# Tuning a helical minibinder against a bacterial transposase

The target is a bacterial transposase, or possibly one domain of it. The surface covered by the binder is mostly loop, with exposed hydrophobic side chains set among basic and acidic ones.

Target sequence: MTDLGILQEIIEDEFLDIVKNILKPSEEKLRVVLNDKSFIDIRLSQKVKNRFDFHWERRHINGTIFRYDNFPDIRFKHLKSFPEHFHYQKDNKVIEAKFRKSPKQGFKDFMNFVRSYLKKEK

Starting design: NRRYTLAEAVAAARRIVEGQVGDPQRADDLIEDFTRFMAAYFAVKDTRGDGLISIANHRELMGIIRAALEAYLSQ

Computed backbone of the complex, before any changes:
Amino acid sequence: MTDLGILQEIIEDEFLDIVKNILKPSEEKLRVVLNDKSFIDIRLSQKVKNRFDFHWERRHINGTIFRYDNFPDIRFKHLKSFPEHFHYQKDNKVIEAKFRKSPKQGFKDFMNFVRSYLKKEK
Amino acid sequence: NRRYTLAEAVAAARRIVEGQVGDPQRADDLIEDFTRFMAAYFAVKDTRGDGLISIANHRELMGIIRAALEAYLSQ
Repeated sequence: MTDLGILQEIIEDEFLDIVKNILKPSEEKLRVVLNDKSFIDIRLSQKVKNRFDFHWERRHINGTIFRYDNFPDIRFKHLKSFPEHFHYQKDNKVIEAKFRKSPKQGFKDFMNFVRSYLKKEK
Repeated sequence: NRRYTLAEAVAAARRIVEGQVGDPQRADDLIEDFTRFMAAYFAVKDTRGDGLISIANHRELMGIIRAALEAYLSQ
């Protein structure tokens, strides 16, 4: 249902204020380069139903990452959001995801988080 | 002391998936997804930086994979 083309349209319609470039390294991955030279890797699997991974890469800037994904990792079954979970600043710091669960709505929520986070760093 | 590469973990995951999934295309799709997950797991657990994880970490990883497969097959 949701595909990378729909997510790219959302970026172009609503998030160009923080975006420097959009790349498509493969059929299953978009790379969104942000104005601060960080990037967001977007993976959305049509092969595994509703499997998504939204990864904000900042290690080259400040040593951090943020990732919203729904791999059903049993280590996180205690989170109310399971299978969805949020890696906050570090890959091994996993918290309850407060984003909507659908790939489309969850992607918008994640992008809004990114925009707000960048604003607060000023 | 036995330690494991990502390729060895992927091979083990493939055996798990193929033991339960008869459709080769579906098996390949699941293994591709699991491989990306396992690469991220190694990035956290490869504390020596030499591409290897301990037997304890490998056992944990295979348990995670088995549980994830069960979740996908019950959908």

The 75-residue binder initially rests its second and third helices against the target's Phe71 to Arg75 loop, and also reaches target Glu28, Arg43, Lys47, Val48, Arg51 and Asp91. All structures and outcomes here come from computation, and none has been measured. Each variant is made from, and compared with, the best design so far. Mutations always refer to the binder.

## 1. Asp29 to Ala, Ala40 to Val

This pair is predicted to be strongly deleterious. In the starting design, Asp29 lies against target Lys47 and Ala40 just grazes target Asp91. The variant cannot be placed reliably, so we cannot tell whether the lost carboxylate or the added bulk matters more.

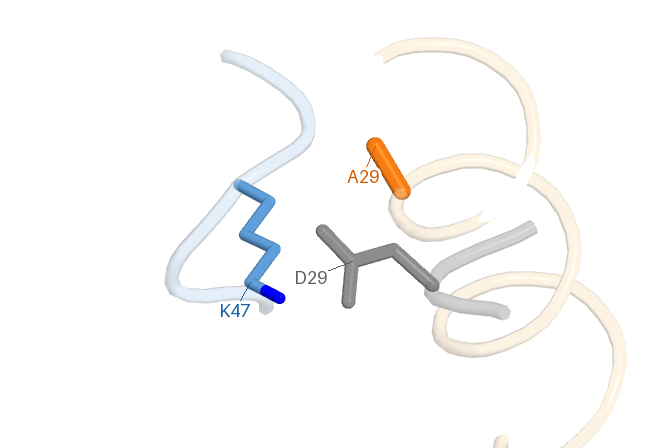
Asp29 to Ala beside target Lys47, with the old side chain gray, the new one orange and target residues blue. In every panel, a dashed line is a polar contact in that particular model; only those that persist from model to model count as bonds in the text.

## 2. Glu32 to Asp, Val44 to Phe, Gly63 to Arg

The modelled interaction gets stronger, and all three mutations are carried forward. Val44 reached only target Asp91, whereas the larger Phe also covers target Arg59 and Ile65. Arg63 adds a contact with target Ile74, and the binder's Glu60 now forms a salt bridge with target Arg75. The shorter Asp32 gives up a salt bridge with target Lys47 and stays near the like-charged target Glu28. Broader packing plausibly outweighs that loss, though no mutation is isolated.

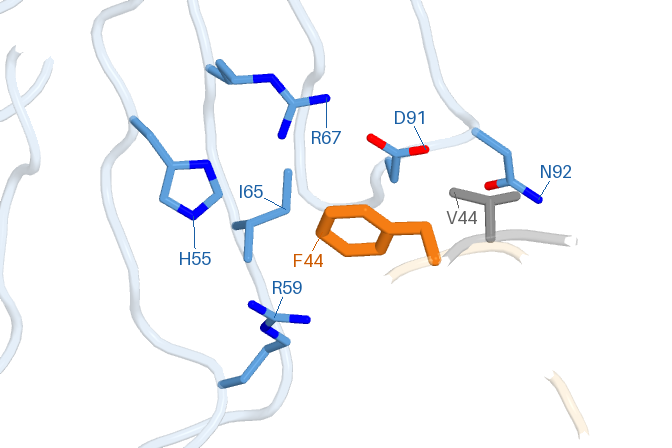
Val44 to Phe among target Arg59, Ile65, Asp91 and their neighbours.

## 3. Tyr72 to Phe

Predicted binding is much weaker. Tyr72 sits against target Val48 and Pro72, and removing just its hydroxyl leaves the model unsure where the binder goes. A polar group may be needed here, although the tyrosine's contacts do not explain so large an effect.

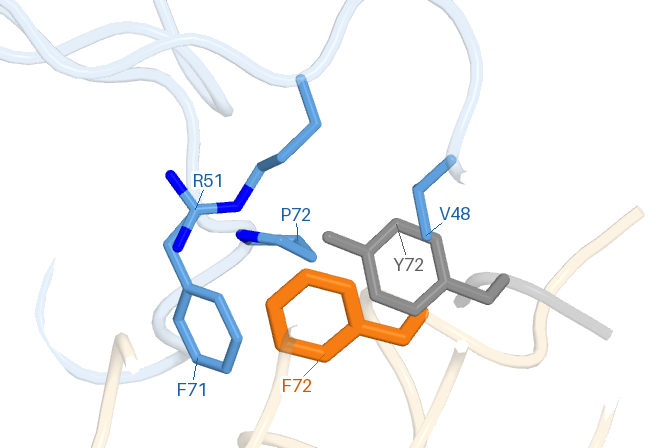
Tyr72 to Phe, overlaid on the earlier pose, with target Val48, Arg51, Phe71 and Pro72.

## 4. Glu60 to Leu, Ala71 to Tyr

The predicted effect is strongly positive, making this the best design so far. Ala71 touched only target Pro72, while Tyr extends to target Phe82 and Pro83, good partners for an aromatic ring. Leu60 still leans on target Arg75 without the salt bridge, and the binder's Phe37 loses contact with target Asp73. The added ring is an appealing explanation, but Leu60 may contribute too.

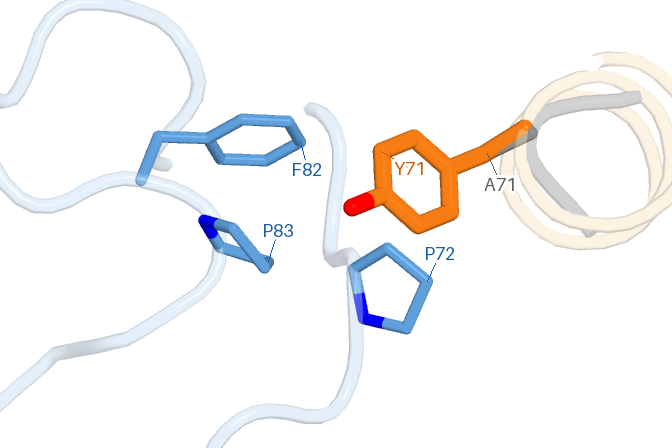
Ala71 to Tyr with target Pro72, Phe82 and Pro83.

## 5. Phe44 to Glu, Ala67 to Ile

Together these are predicted to be neutral, and neither is kept. Glu44 loses the ring's contact with target Arg59 and puts a negative charge beside target Asp91. Ile67 meets target Ile74, as Ala did, while the binder's Phe37 and Tyr41 pick up target Asp73 and Arg75, respectively. Gains and losses may cancel, or both positions may simply be tolerant.

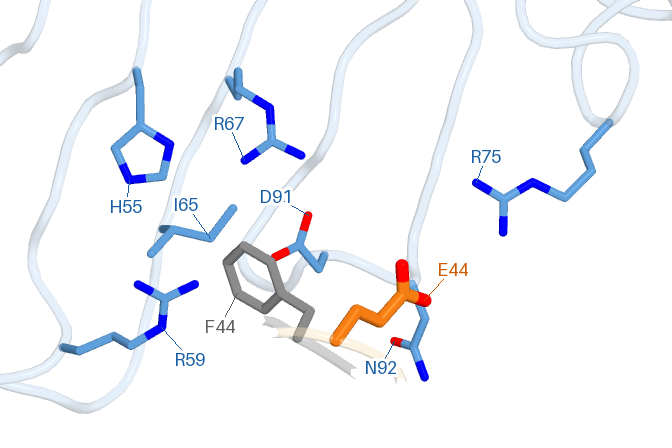
Phe44 to Glu, surrounded by target residues including Arg59, Ile65 and Asp91.

## 6. Arg36 to Asp, Phe37 to Ala, Ala68 to Trp

Here the modelled interaction gets much weaker. Reversing the charge at position 36 replaces a salt bridge to target Glu28 with a like-charge pairing. Ala37 still touches target Phe71 but offers far less surface. Trp68 reaches target Pro72 as well as Phe71, and the binder's Asp32 gains a salt bridge with target Lys47, yet these additions apparently cannot compensate.

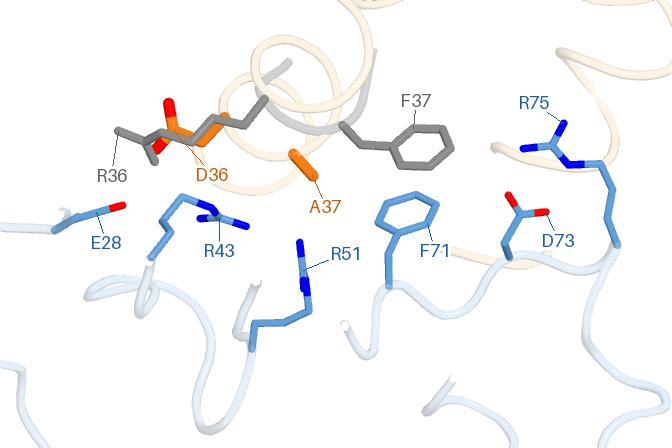
Arg36 to Asp and Phe37 to Ala, with target Glu28, Arg43, Phe71 and Asp73.

## 7. Asp29 to Tyr, Ile64 to Gln, Ala68 to Phe

The predicted effect is strongly negative, and the binder shifts on the target. Tyr29 adds target Val48 to its Lys47 contact, and Phe68 adds target Pro72 to Phe71. Gln64 trades target Asp73 and Arg75 for Ile74, while the binder's Arg36 and Phe44 slip off target Arg43 and Arg59. The larger rings may be pushing the helices out of register.

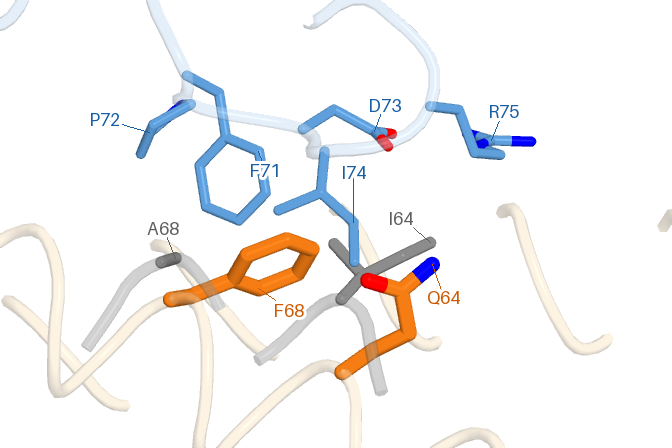
Ile64 to Gln and Ala68 to Phe along the target loop from Phe71 to Arg75.

## 8. Ile64 to Glu

This mutation is predicted to be deleterious. Ile64 lies across target Asp73 and Arg75. Glu makes a salt bridge with that arginine and a hydrogen bond to the backbone of target Ile74, but also brings its charge close to Asp73. Further off, the binder's Phe44 leaves target Arg59 and Asp91 for Asn92. The new polar bonds probably fail to repay the repulsion and lost hydrophobic packing.

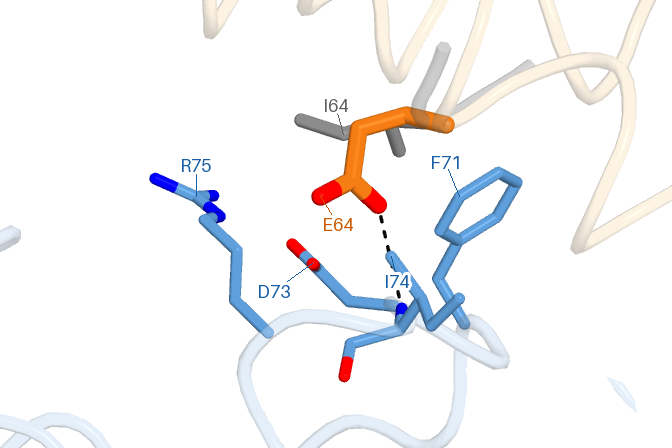
Ile64 to Glu with target Phe71, Asp73, Ile74 and Arg75.

## 9. Arg36 to Lys

Predicted binding becomes much weaker, and no dependable pose emerges. Arg36 forms a salt bridge with target Glu28 and lies against target Arg43 despite their shared charge. Lys retains the charge, so arginine's reach or its flat, hydrogen-bonding guanidinium group is probably what counts.

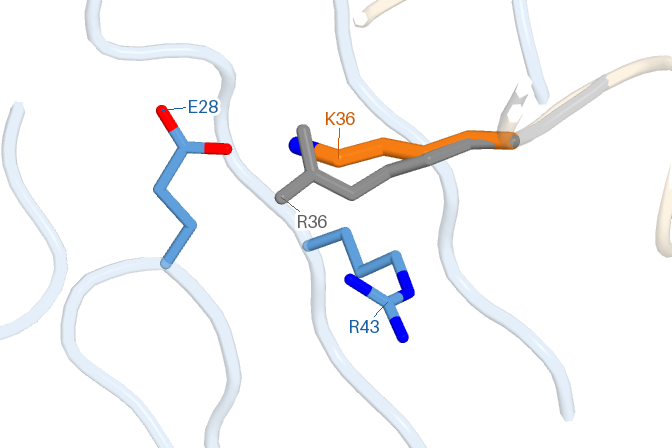
Arg36 to Lys, superimposed on the earlier pose, with target Glu28 and Arg43.

## 10. Asp29 to Glu

The mutation is predicted to be strongly deleterious, leaving the binder's placement uncertain. Asp29 contacts target Lys47, and Glu offers the same charge with an extra methylene. That suggests a need for aspartate's particular geometry, which the contact alone does not explain.

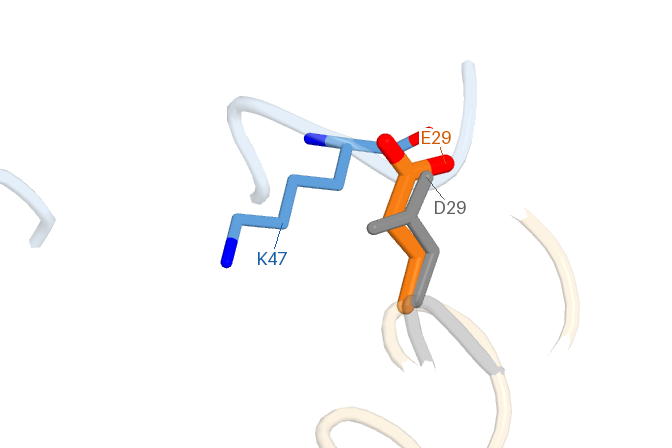
Asp29 to Glu beside target Lys47, with the variant laid onto the earlier pose.

## 11. Asp33 to Met, Ile64 to Leu

The modelled interaction weakens sharply, with no trustworthy structure to inspect. Asp33 touches target Val48 and forms a salt bridge with target Arg51, which Met cannot do. Leu64 changes the branching of the side chain that meets target Asp73 and Arg75. Either mutation could be responsible.

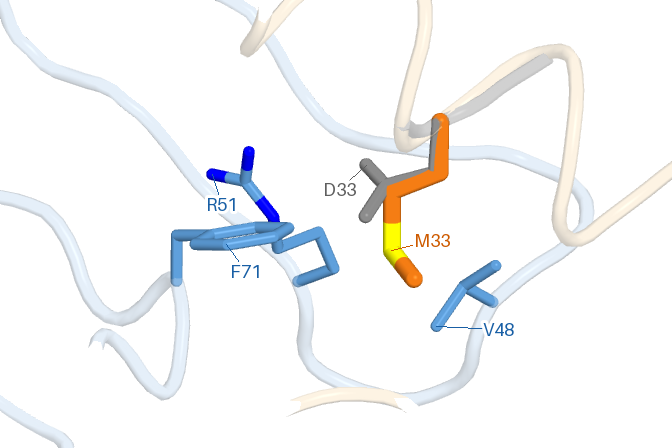
Asp33 to Met, overlaid on the earlier pose, with target Val48, Arg51 and Phe71.

## 12. Tyr72 to Glu

This mutation is predicted to be beneficial and joins the best design so far. The ring's contacts with target Val48 and Pro72 give way to a salt bridge with target Arg51. The binder's Phe37 also regains target Asp73, while Arg36 stops resting on target Arg43. Alongside the earlier Phe variant, this suggests that position 72 values a polar tip more than a ring.

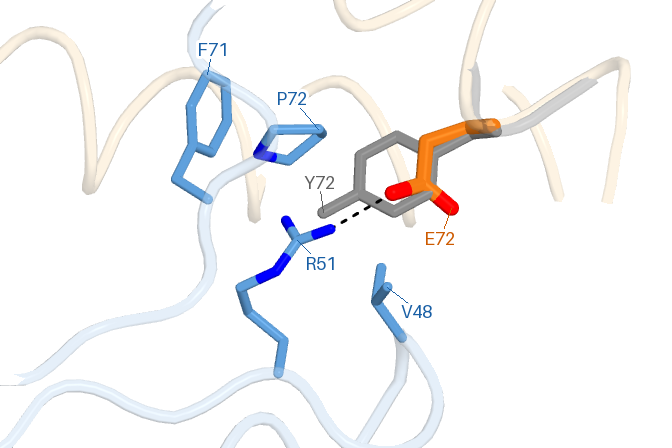
Tyr72 to Glu with target Val48, Arg51, Phe71 and Pro72.

## 13. Asp29 to Glu, Asp33 to Pro, Phe44 to Ile

Predicted binding is far weaker. Glu29 still meets target Lys47, but Pro33 loses target Arg51, keeping only Val48, and may distort the helix. Ile44 holds target Asp91 but misses Arg59 and Ile65. Since Glu29 alone fared badly in an earlier background, the cost of the other two is uncertain.

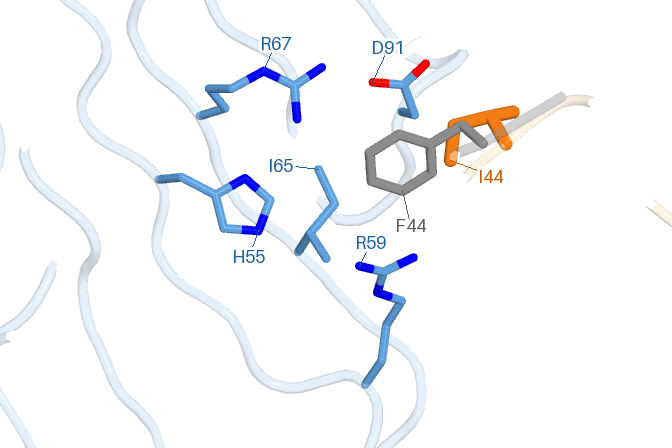
Phe44 to Ile among target residues including Arg59, Ile65 and Asp91.

## 14. Asp29 to Gly, Leu60 to Arg, Ile64 to Val

The combination has a large negative predicted effect. None of the new residues keeps a stable contact: position 29 loses target Lys47, position 60 loses Arg75, and position 64 loses Asp73 and Arg75. The binder's Tyr71 also leaves target Pro83. Gly and Val may be too short, and Arg60 may be repelled by target Arg75.

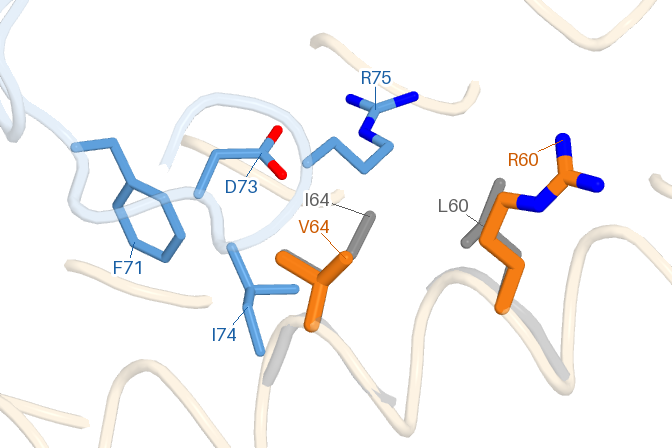
Ile64 to Val and Leu60 to Arg, with target Phe71, Asp73, Ile74 and Arg75.

## 15. Asp32 to Asn, Arg36 to Lys, Ile64 to Val

These mutations are predicted to be strongly deleterious, and the binder adopts a different pose in which none of them consistently touches the target. Asn32 removes a like charge near target Glu28, but the Arg36 salt bridge and Ile64 packing both vanish. Lys36 was already poorly tolerated alone and could account for much of this.

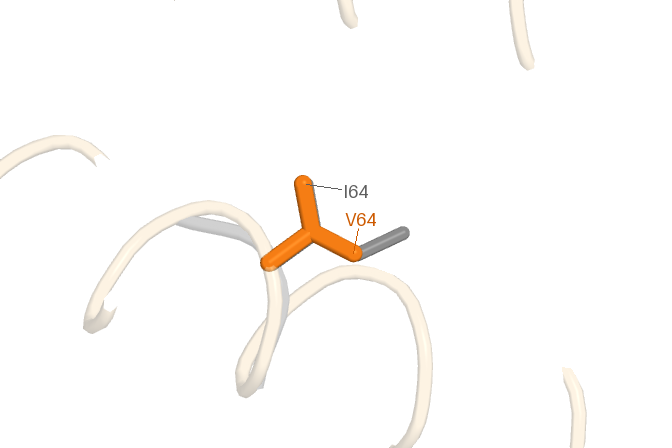
Ile64 to Val, with the old binder laid onto the new pose and no target residue near enough to draw.

## 16. Phe37 to Leu

The modelled interaction gets much weaker. Phe37 spans target Phe71 and Asp73, whereas Leu reaches only Phe71. Hydrophobicity alone seems insufficient, and the broad ring probably fits better against the target's own aromatic side chain.

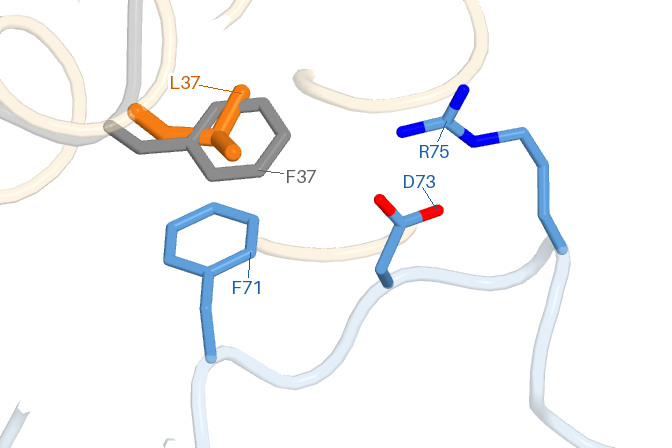
Phe37 to Leu with target Phe71, Asp73 and Arg75.

## 17. Glu72 to Gln

The mutation is predicted to be neutral, so Glu72 stays. A hydrogen bond to target Arg51 replaces the salt bridge, suggesting that a polar partner for this arginine suffices without a full charge.

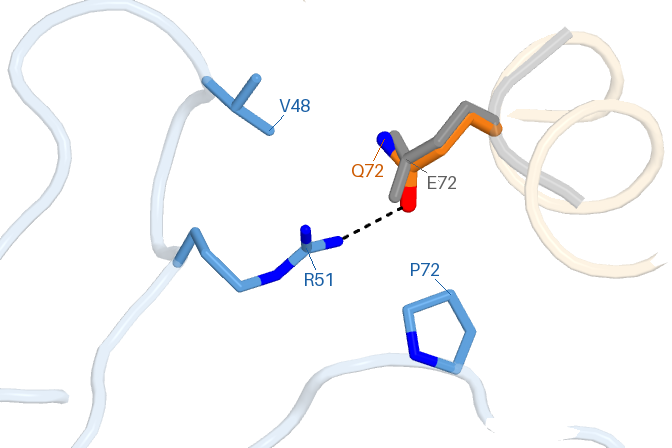
Glu72 to Gln with target Val48, Arg51 and Pro72.

## What this target wants from a binder

The best design overall is variant 12, which carries Asp32, Phe44, Leu60, Arg63, Tyr71 and Glu72. Its modelled interface is confident, and its predicted binding is much stronger than that of the starting design.

Final design: NRRYTLAEAVAAARRIVEGQVGDPQRADDLIDDFTRFMAAYFAFKDTRGDGLISIANHRLLMRIIRAALEYELSQ

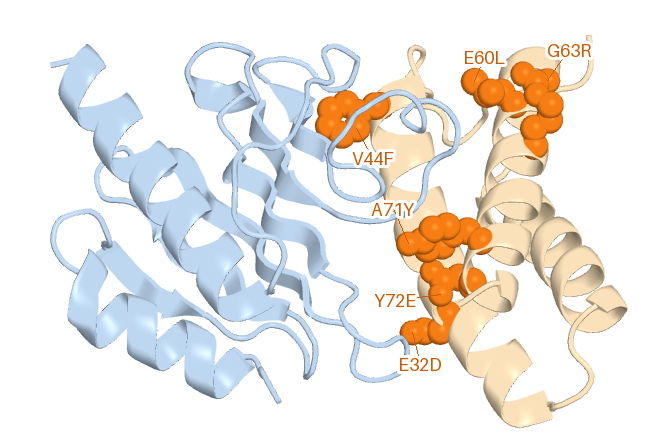
The whole final complex, with the target pale blue, the binder pale orange and side chains that differ from the start as orange spheres.

The predictions favor hydrophobic coverage of the target's Phe71 to Arg75 loop. Binder Phe34, Phe37 and Ala68 surround target Phe71, with the ring at 37 preferred over Leu, and Ile64 spans target Asp73 and Arg75. Tyr71, reaching target Phe82 and Pro83, belongs to the largest predicted gain together with Leu60. Support for Phe44 is less firm.

Around this core, the predictions favor specific polar side chains: Asp29 against target Lys47, Arg36 paired with target Glu28, and Glu or Gln at 72 facing target Arg51. Asp33 also pairs with Arg51, though it was never changed alone.

They argue against even conservative swaps to Glu29, Lys36 or Leu37, and against Glu64 or Phe72. Large rings at 68 and replacements of Asp33 also look risky, although these appear only in combinations.